Researcher: The target is the HTH-type transcriptional regulator BetI.

Target sequence: MSTSNRYDGPVPEQRYHHGDLRRTLLEAARSSIEVDGVDALSLRQLARDAGVSHAAPGRHFRDKQALLDALAEDGFHRLTAALDEVTRGEVATSEEVRRRFDELAGGYVAFALAQPTLLTLMFGLKHAPDARAELIAAGHASMEVTMRVVDAAQRIGAIGPGDPQRIALTAFATFHGVATLASGGLLDGVPASDLVETASEIFWHGLQPTSP

Starting minibinder: MKELLKKLLKIIEKKAEEAKKTPSAFNIQMVDHADSAVKFVRARIEQADDDGKLSEELGKFLLKFIVNFMKLYLGDSLDPEEKEAYEYAKKLLK

Here is the predicted structure of the unmutated complex.
Amino acid sequence: MSTSNRYDGPVPEQRYHHGDLRRTLLEAARSSIEVDGVDALSLRQLARDAGVSHAAPGRHFRDKQALLDALAEDGFHRLTAALDEVTRGEVATSEEVRRRFDELAGGYVAFALAQPTLLTLMFGLKHAPDARAELIAAGHASMEVTMRVVDAAQRIGAIGPGDPQRIALTAFATFHGVATLASGGLLDGVPASDLVETASEIFWHGLQPTSP
Amino acid sequence: MKELLKKLLKIIEKKAEEAKKTPSAFNIQMVDHADSAVKFVRARIEQADDDGKLSEELGKFLLKFIVNFMKLYLGDSLDPEEKEAYEYAKKLLK
């Protein structure tokens, strides 16, 4: 056996501890803000939640703001990954395009309803005057998933012509509105899923090519 | 409280494993969120064991967190026994 000739670089234990710890801390913070709130979030409690030494979080996050920035960025990455996974590949039919729009809409609303504190943090920090470039880029990547679906749908004629960015922003406005009203208890007893379905139907109908 | 929380976490883990078999944007997010939520609640229960108690206030916050997760993601997928546990948890939150 020639383990000395293995080309794997750094000692896995060192790399594993560093990479895994940052991710573990962010996962714990993600739940902590929904249970304890943003104001109560602390590096000390986070270390306890993650099962690590009290000093360990400070090695990854300079201060609480750095943690919140990283958490918001991670939120966009997770949203993008889920939406991107279900929208890959070529579309051939209007039915497949409709399914992709339904996946985007349902996926976004589910994310927003499950993690309302995280969502507020994500958009609040992305639009802050001093927002980090990485956070801005993460938010743009999420929108790009929708724009790619619109563009592909237009290429096959499944939906009519129009500016993909405006269409994507209109979809966002629609389903963000649904999520915001649902989170605020403002749907007057209508289940959020029913409203998502109705909004998806109206939105889809409006996207159809114009008949002569 | 603690035993109810543990029971609900097992239900969530079971449903998350089932959801892995049928990827959708909803299920992908549910699986990811379930992993984080279960680990977090277990860590808080373990911390309470070390301190000798799970306070009623913390227990209710954790229960509310888990009940909201189940309401959103698991709704009609619960079998009758699972639903009984879920409904009991909701009553405790009143």

Modeller: Every structure and outcome here comes from comparing computed predictions, and none is measured.

Researcher: Is predicted binding lower or higher after the binder swap D32K?

Modeller: Far lower. In the starting design, our first reference, D32 on binder helix 2 forms salt bridges with the target's R30 and R78. Lysine brings a positive charge to those arginines, probably turning attraction into repulsion, and the variant has no reliable placement on the target. D32 stays.

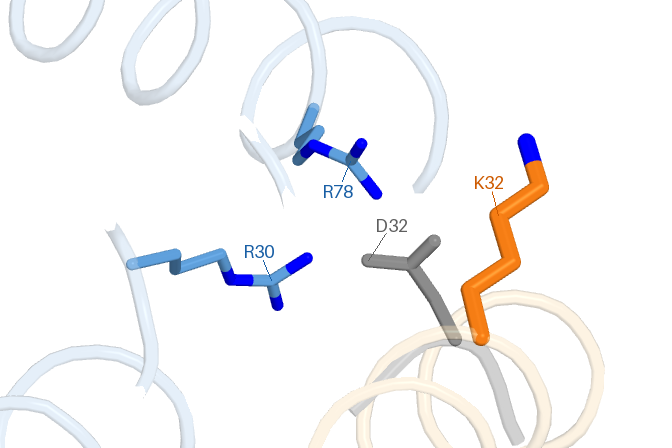
D32K laid onto the earlier design's pose near target R30 and R78, with the old side chain gray, the new one orange and target residues blue. Each close-up shows one of several predicted models, with close polar atoms joined by dashes; the discussion ignores those that don't recur across predictions.

Researcher: Would the A25G variant be expected to bind better or worse than the reference?

Modeller: Much worse. A25, on helix 2, rests against target V86 while its backbone hydrogen-bonds to target E103. With glycine, the prediction cannot settle on a bound arrangement. Glycine could still make a backbone bond, so the likelier costs are the missing methyl group and a floppier helix. Alanine is kept.

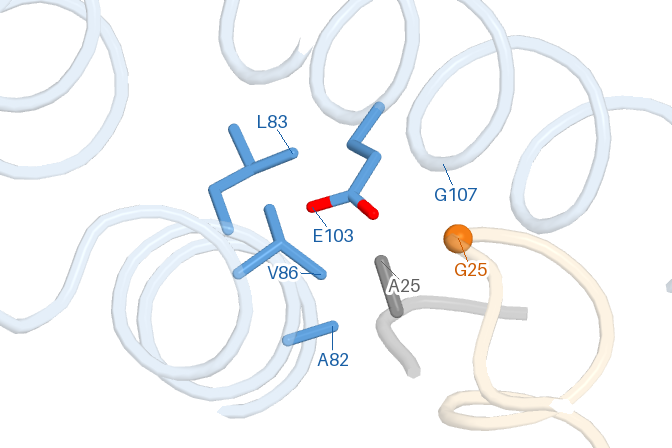
A25G with target A82, L83, V86, E103 and G107.

Researcher: Does the L72R variant retain less predicted affinity than the reference?

Modeller: Yes, far less. L72 on binder helix 3 lies against the target's L113 and A114. Arginine is long and charged, which probably suits this nonpolar patch poorly, and the binder's position becomes uncertain. The reference is unchanged.

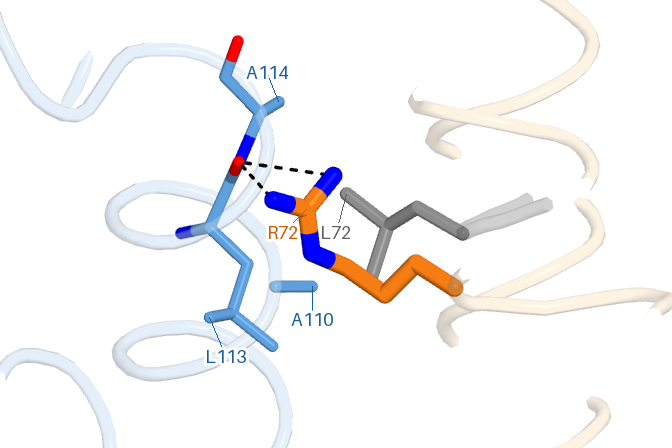
L72R beside target A110, L113 and A114.

Researcher: Is modelled binding lower or higher after F40M?

Modeller: Much lower. F40 on helix 2 sits against target S31, S32, V35 and D49. Methionine is also hydrophobic, yet it gives no convincing complex. That suggests the site needs the broad, rigid ring, which a slender, flexible chain cannot replace. F40 remains.

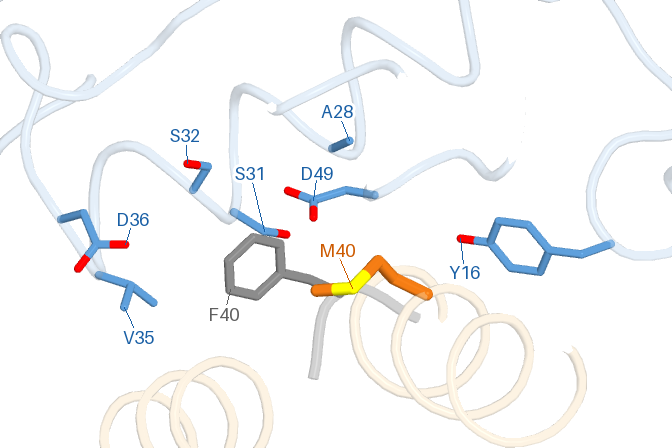
F40M among target residues including A28, S31, S32, V35 and D49.

Researcher: Would Q29L be predicted to bind better or worse than the reference?

Modeller: Far better. Q29 on helix 2 touches target A82, G107 and F111 and hydrogen-bonds to the backbone of G107 and F111. Leucine gives up those bonds, keeps the packing and also reaches target L79. This largely nonpolar pocket seems to value a hydrophobic fit above an amide's hydrogen bonds. The Q29L variant becomes the reference.

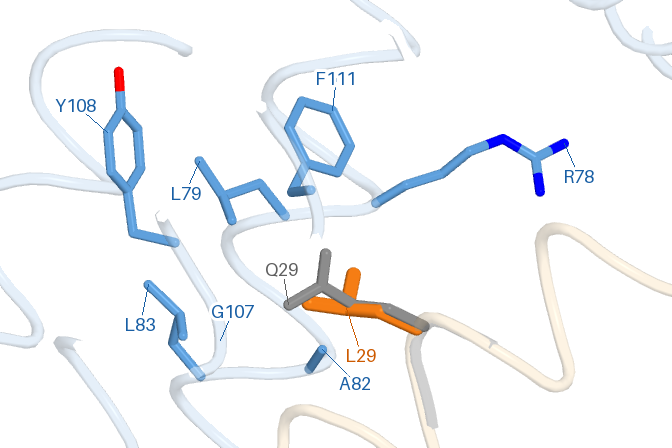
Q29L among target residues including L79, A82, G107 and F111.

Researcher: Does R44N retain less computed affinity than this new reference?

Modeller: Yes, much less. R44 on helix 2 forms salt bridges with target D36 and D49 and lies along target Q45 and D49. Asparagine has neither the charge nor the reach, which may be why no dependable bound structure emerges. R44 is kept.

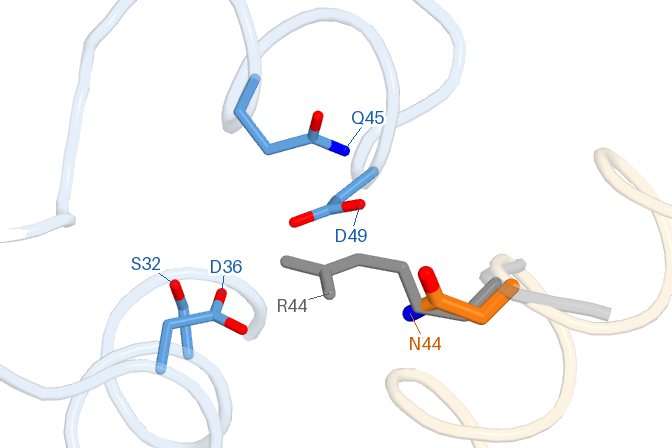
R44N laid onto the earlier design's pose, with target S32, D36, Q45 and D49.

Researcher: With L29 now in the binder, is predicted binding lower or higher after A25G?

Modeller: Far lower again. Alanine nestles against target V86 and E103, with its backbone bonded to E103, whereas glycine only grazes target A82 and V86. Binder D32 also loses its packing against target R78. The improved fit at position 29 apparently cannot make up for this, so A25 stays.

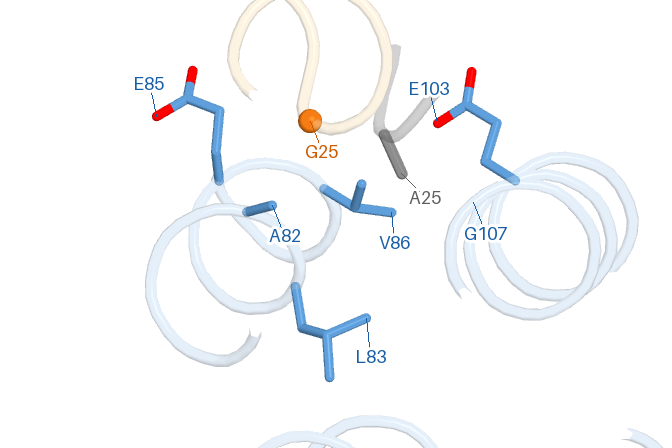
A25G with target A82, L83, E85, V86, E103 and G107.

Researcher: Would L72I be expected to bind better or worse than the reference?

Modeller: Better. Isoleucine keeps leucine's contacts with target L113 and A114 and adds A110. Elsewhere, binder N68 gains a hydrogen bond to the backbone of target L113, while binder Q47 loses its bond to the backbone of target R48. Branching closer to the main chain may fit this patch more snugly. L72I joins Q29L in the reference.

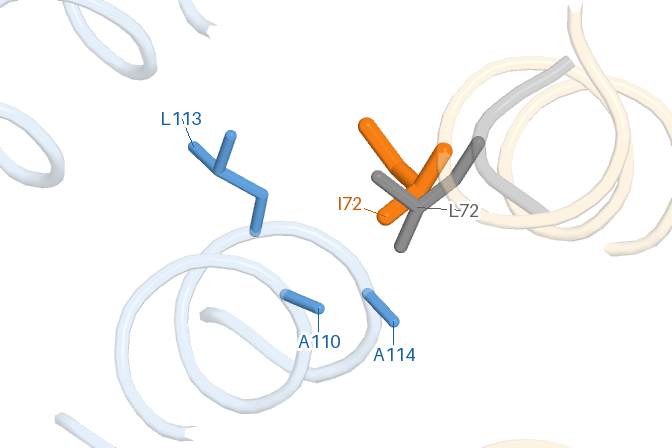
L72I beside target A110, L113 and A114.

Researcher: Does D51E retain less predicted affinity than the reference?

Modeller: No, about the same. D51 on helix 2 pairs with target R48 in the starting design, but it has no consistent target contact in this reference, and neither does glutamate. Lengthening the side chain while keeping its charge seems to matter little here, and D51 stays.

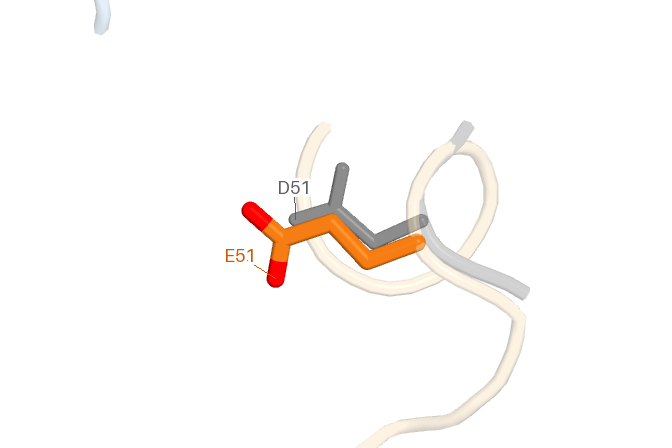
D51E, with no target residue near enough to be drawn.

Researcher: Is computed binding lower or higher after L29Y?

Modeller: Lower. Tyrosine touches target L79, A82, G107 and F111, just as leucine does, and adds a hydrogen bond to the L79 backbone. The contacts alone don't explain the drop. The ring may crowd the pocket, or burying a polar group may cost more than its bond repays, as perhaps with glutamine. Leucine is kept.

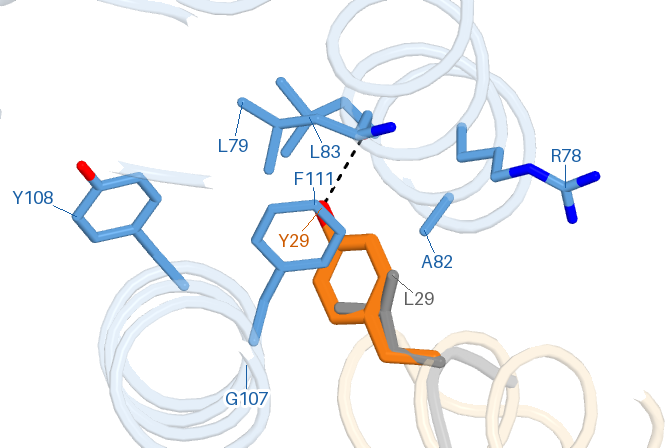
L29Y among target residues including L79, A82, G107 and F111.

Researcher: Would R44G be predicted to bind better or worse than the reference?

Modeller: Far worse. The salt bridges to target D36 and D49 disappear, and glycine makes no lasting contact in their place. Binder F40 also loses touch with target S32 and V35, and binder A43 with target D49. Arginine seems to help hold this whole stretch of helix against the target, and it remains.

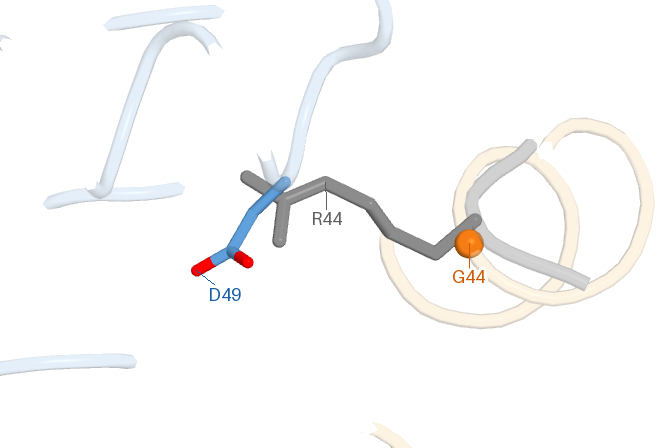
R44G near target D49, with the old binder laid onto the new pose.

Researcher: Does S36Y retain less modelled affinity than the reference?

Modeller: Yes, it retains less. S36 on helix 2 touches target E27. Tyrosine keeps that contact, leans on target R30 and hydrogen-bonds to target Q115, while binder Q47 regains its bond to the backbone of target R48. These gains don't account for the result. Possibly the ring is too bulky beside the salt bridges of binder D32. Serine stays.

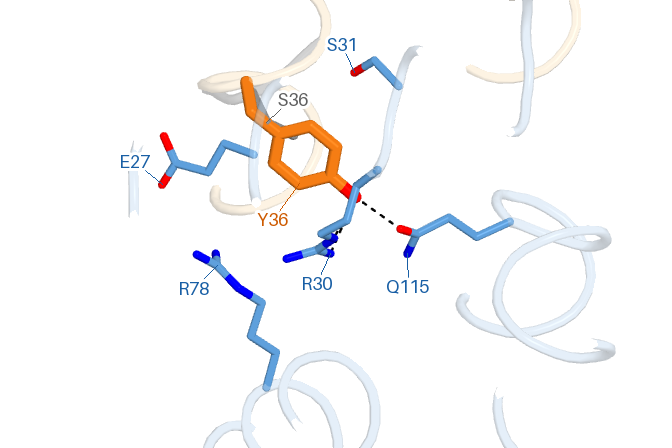
S36Y with target E27, R30, S31, R78 and Q115.

Researcher: Is predicted binding lower or higher after D50E, F61K and I72T together?

Modeller: Higher. On helix 2, D50 has no regular partner, and E50 only brushes target R48. On helix 3, F61 skims target V35, whereas K61 forms a salt bridge with target D36. T72 keeps isoleucine's contacts with target A110, L113 and A114, perhaps because it is similarly branched, and binder N68 gains a hydrogen bond to the backbone of target A114. The new salt bridge could help, but no swap is tested alone, so none can take the credit. All three enter the reference.

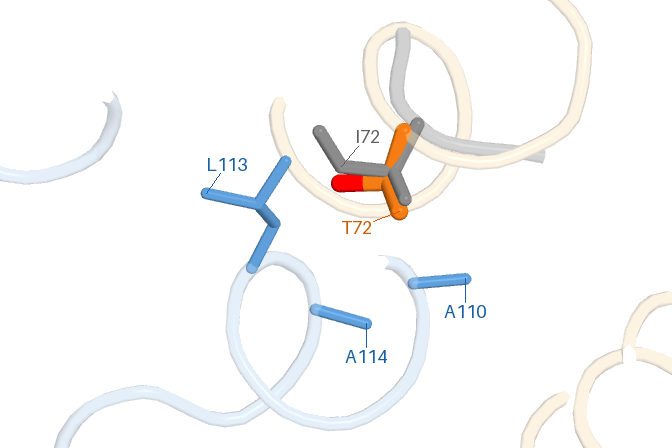
I72T beside target A110, L113 and A114.

Researcher: Would Q47E be expected to bind better or worse than that reference?

Modeller: Neither; about the same. Q47 on helix 2 hydrogen-bonds to target Q45, D49 and the R48 backbone. Glutamate keeps the Q45 bond and the packing against R48, and forms a salt bridge with R48. However, it brings negative charge close to target D49, and binder D51 loses the bridge to R48 that it has in this reference. The gains and losses plausibly cancel, and Q47 stays.

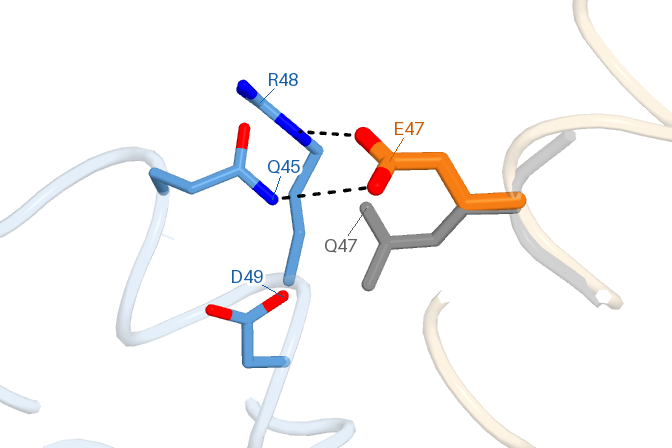
Q47E with target Q45, R48 and D49.

Researcher: Does S24N retain less predicted affinity than the reference?

Modeller: No, essentially the same. Position 24 is in a binder loop, where serine and asparagine alike make only glancing contact with target V86 and E103. Exchanging small polar residues at the rim probably changes little. Serine is kept.

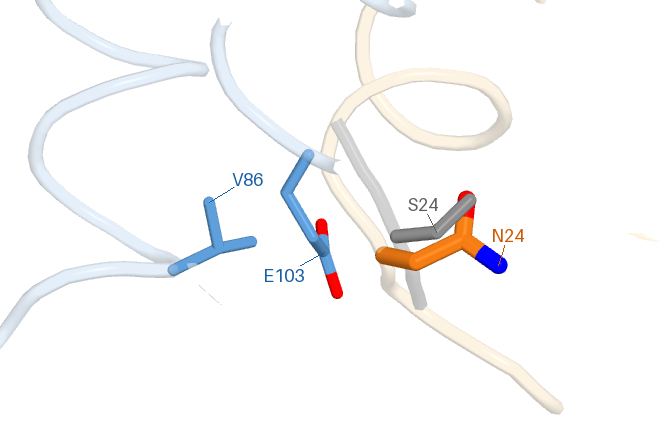
S24N near target V86 and E103.

Researcher: Is modelled binding lower or higher after A43N?

Modeller: Neither; essentially the same. A43 on helix 2 rests on target D49, while asparagine hydrogen-bonds to the backbone of target R48 and D49. In exchange, binder R44 loses its packing against target Q45 and D49, and binder Q47 loses its bond to D49. The new bonds seem only to offset what the neighbours give up, so alanine stays.

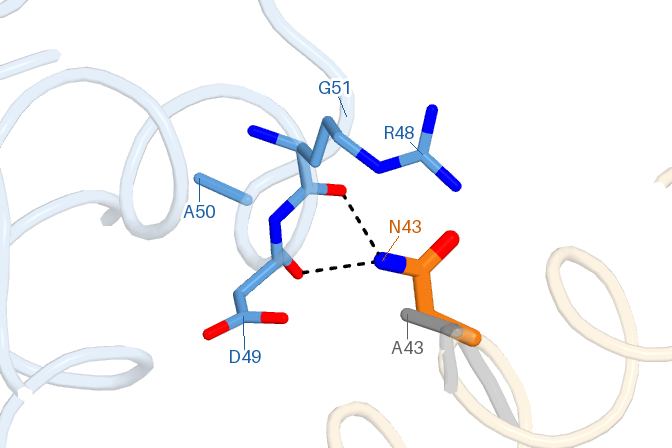
A43N with target R48, D49, A50 and G51.

Researcher: Which variant ranks highest overall?

Modeller: The one carrying Q29L, D50E, F61K and L72T, the last by way of isoleucine. It is predicted to bind far better than the starting design, and its interface is modelled with confidence.

Final sequence: MKELLKKLLKIIEKKAEEAKKTPSAFNILMVDHADSAVKFVRARIEQADEDGKLSEELGKKLLKFIVNFMKTYLGDSLDPEEKEAYEYAKKLLK

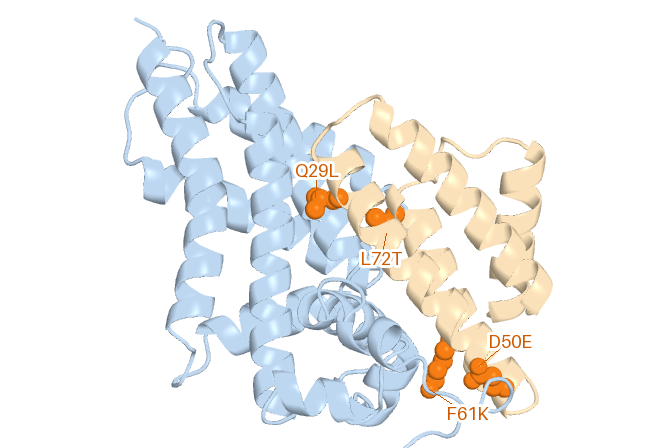
The whole final complex, with the target pale blue, the binder pale orange and side chains that differ from the start as orange spheres.

Researcher: What does this target want from a binder?

Modeller: The predictions favor an interface carried mainly by binder helix 2, with closely fitted nonpolar side chains. That means alanine at 25 against target V86, leucine at 29 in the pocket of target L79, A82, G107 and F111, and phenylalanine at 40 against target S31, S32 and V35. They also favor complementary charges: aspartate at binder 32 for target R30 and R78, and arginine at binder 44 for target D36 and D49.

On helix 3, they favor a compact, uncharged, branched residue at 72, facing target A110, L113 and A114. Isoleucine improves on leucine by itself, while threonine there, lysine at 61 and glutamate at 50 are supported only as a set. Binder positions 24, 43, 47 and 51 tolerate the swaps tried without benefiting.

In the binder, the predictions argue against positive charge at 32 or 72, glycine at 25, methionine at 40, a short neutral residue at 44, glutamine or tyrosine at 29, and tyrosine at 36. At 29 and 36, they prefer leucine and serine even though the alternatives make extra hydrogen bonds.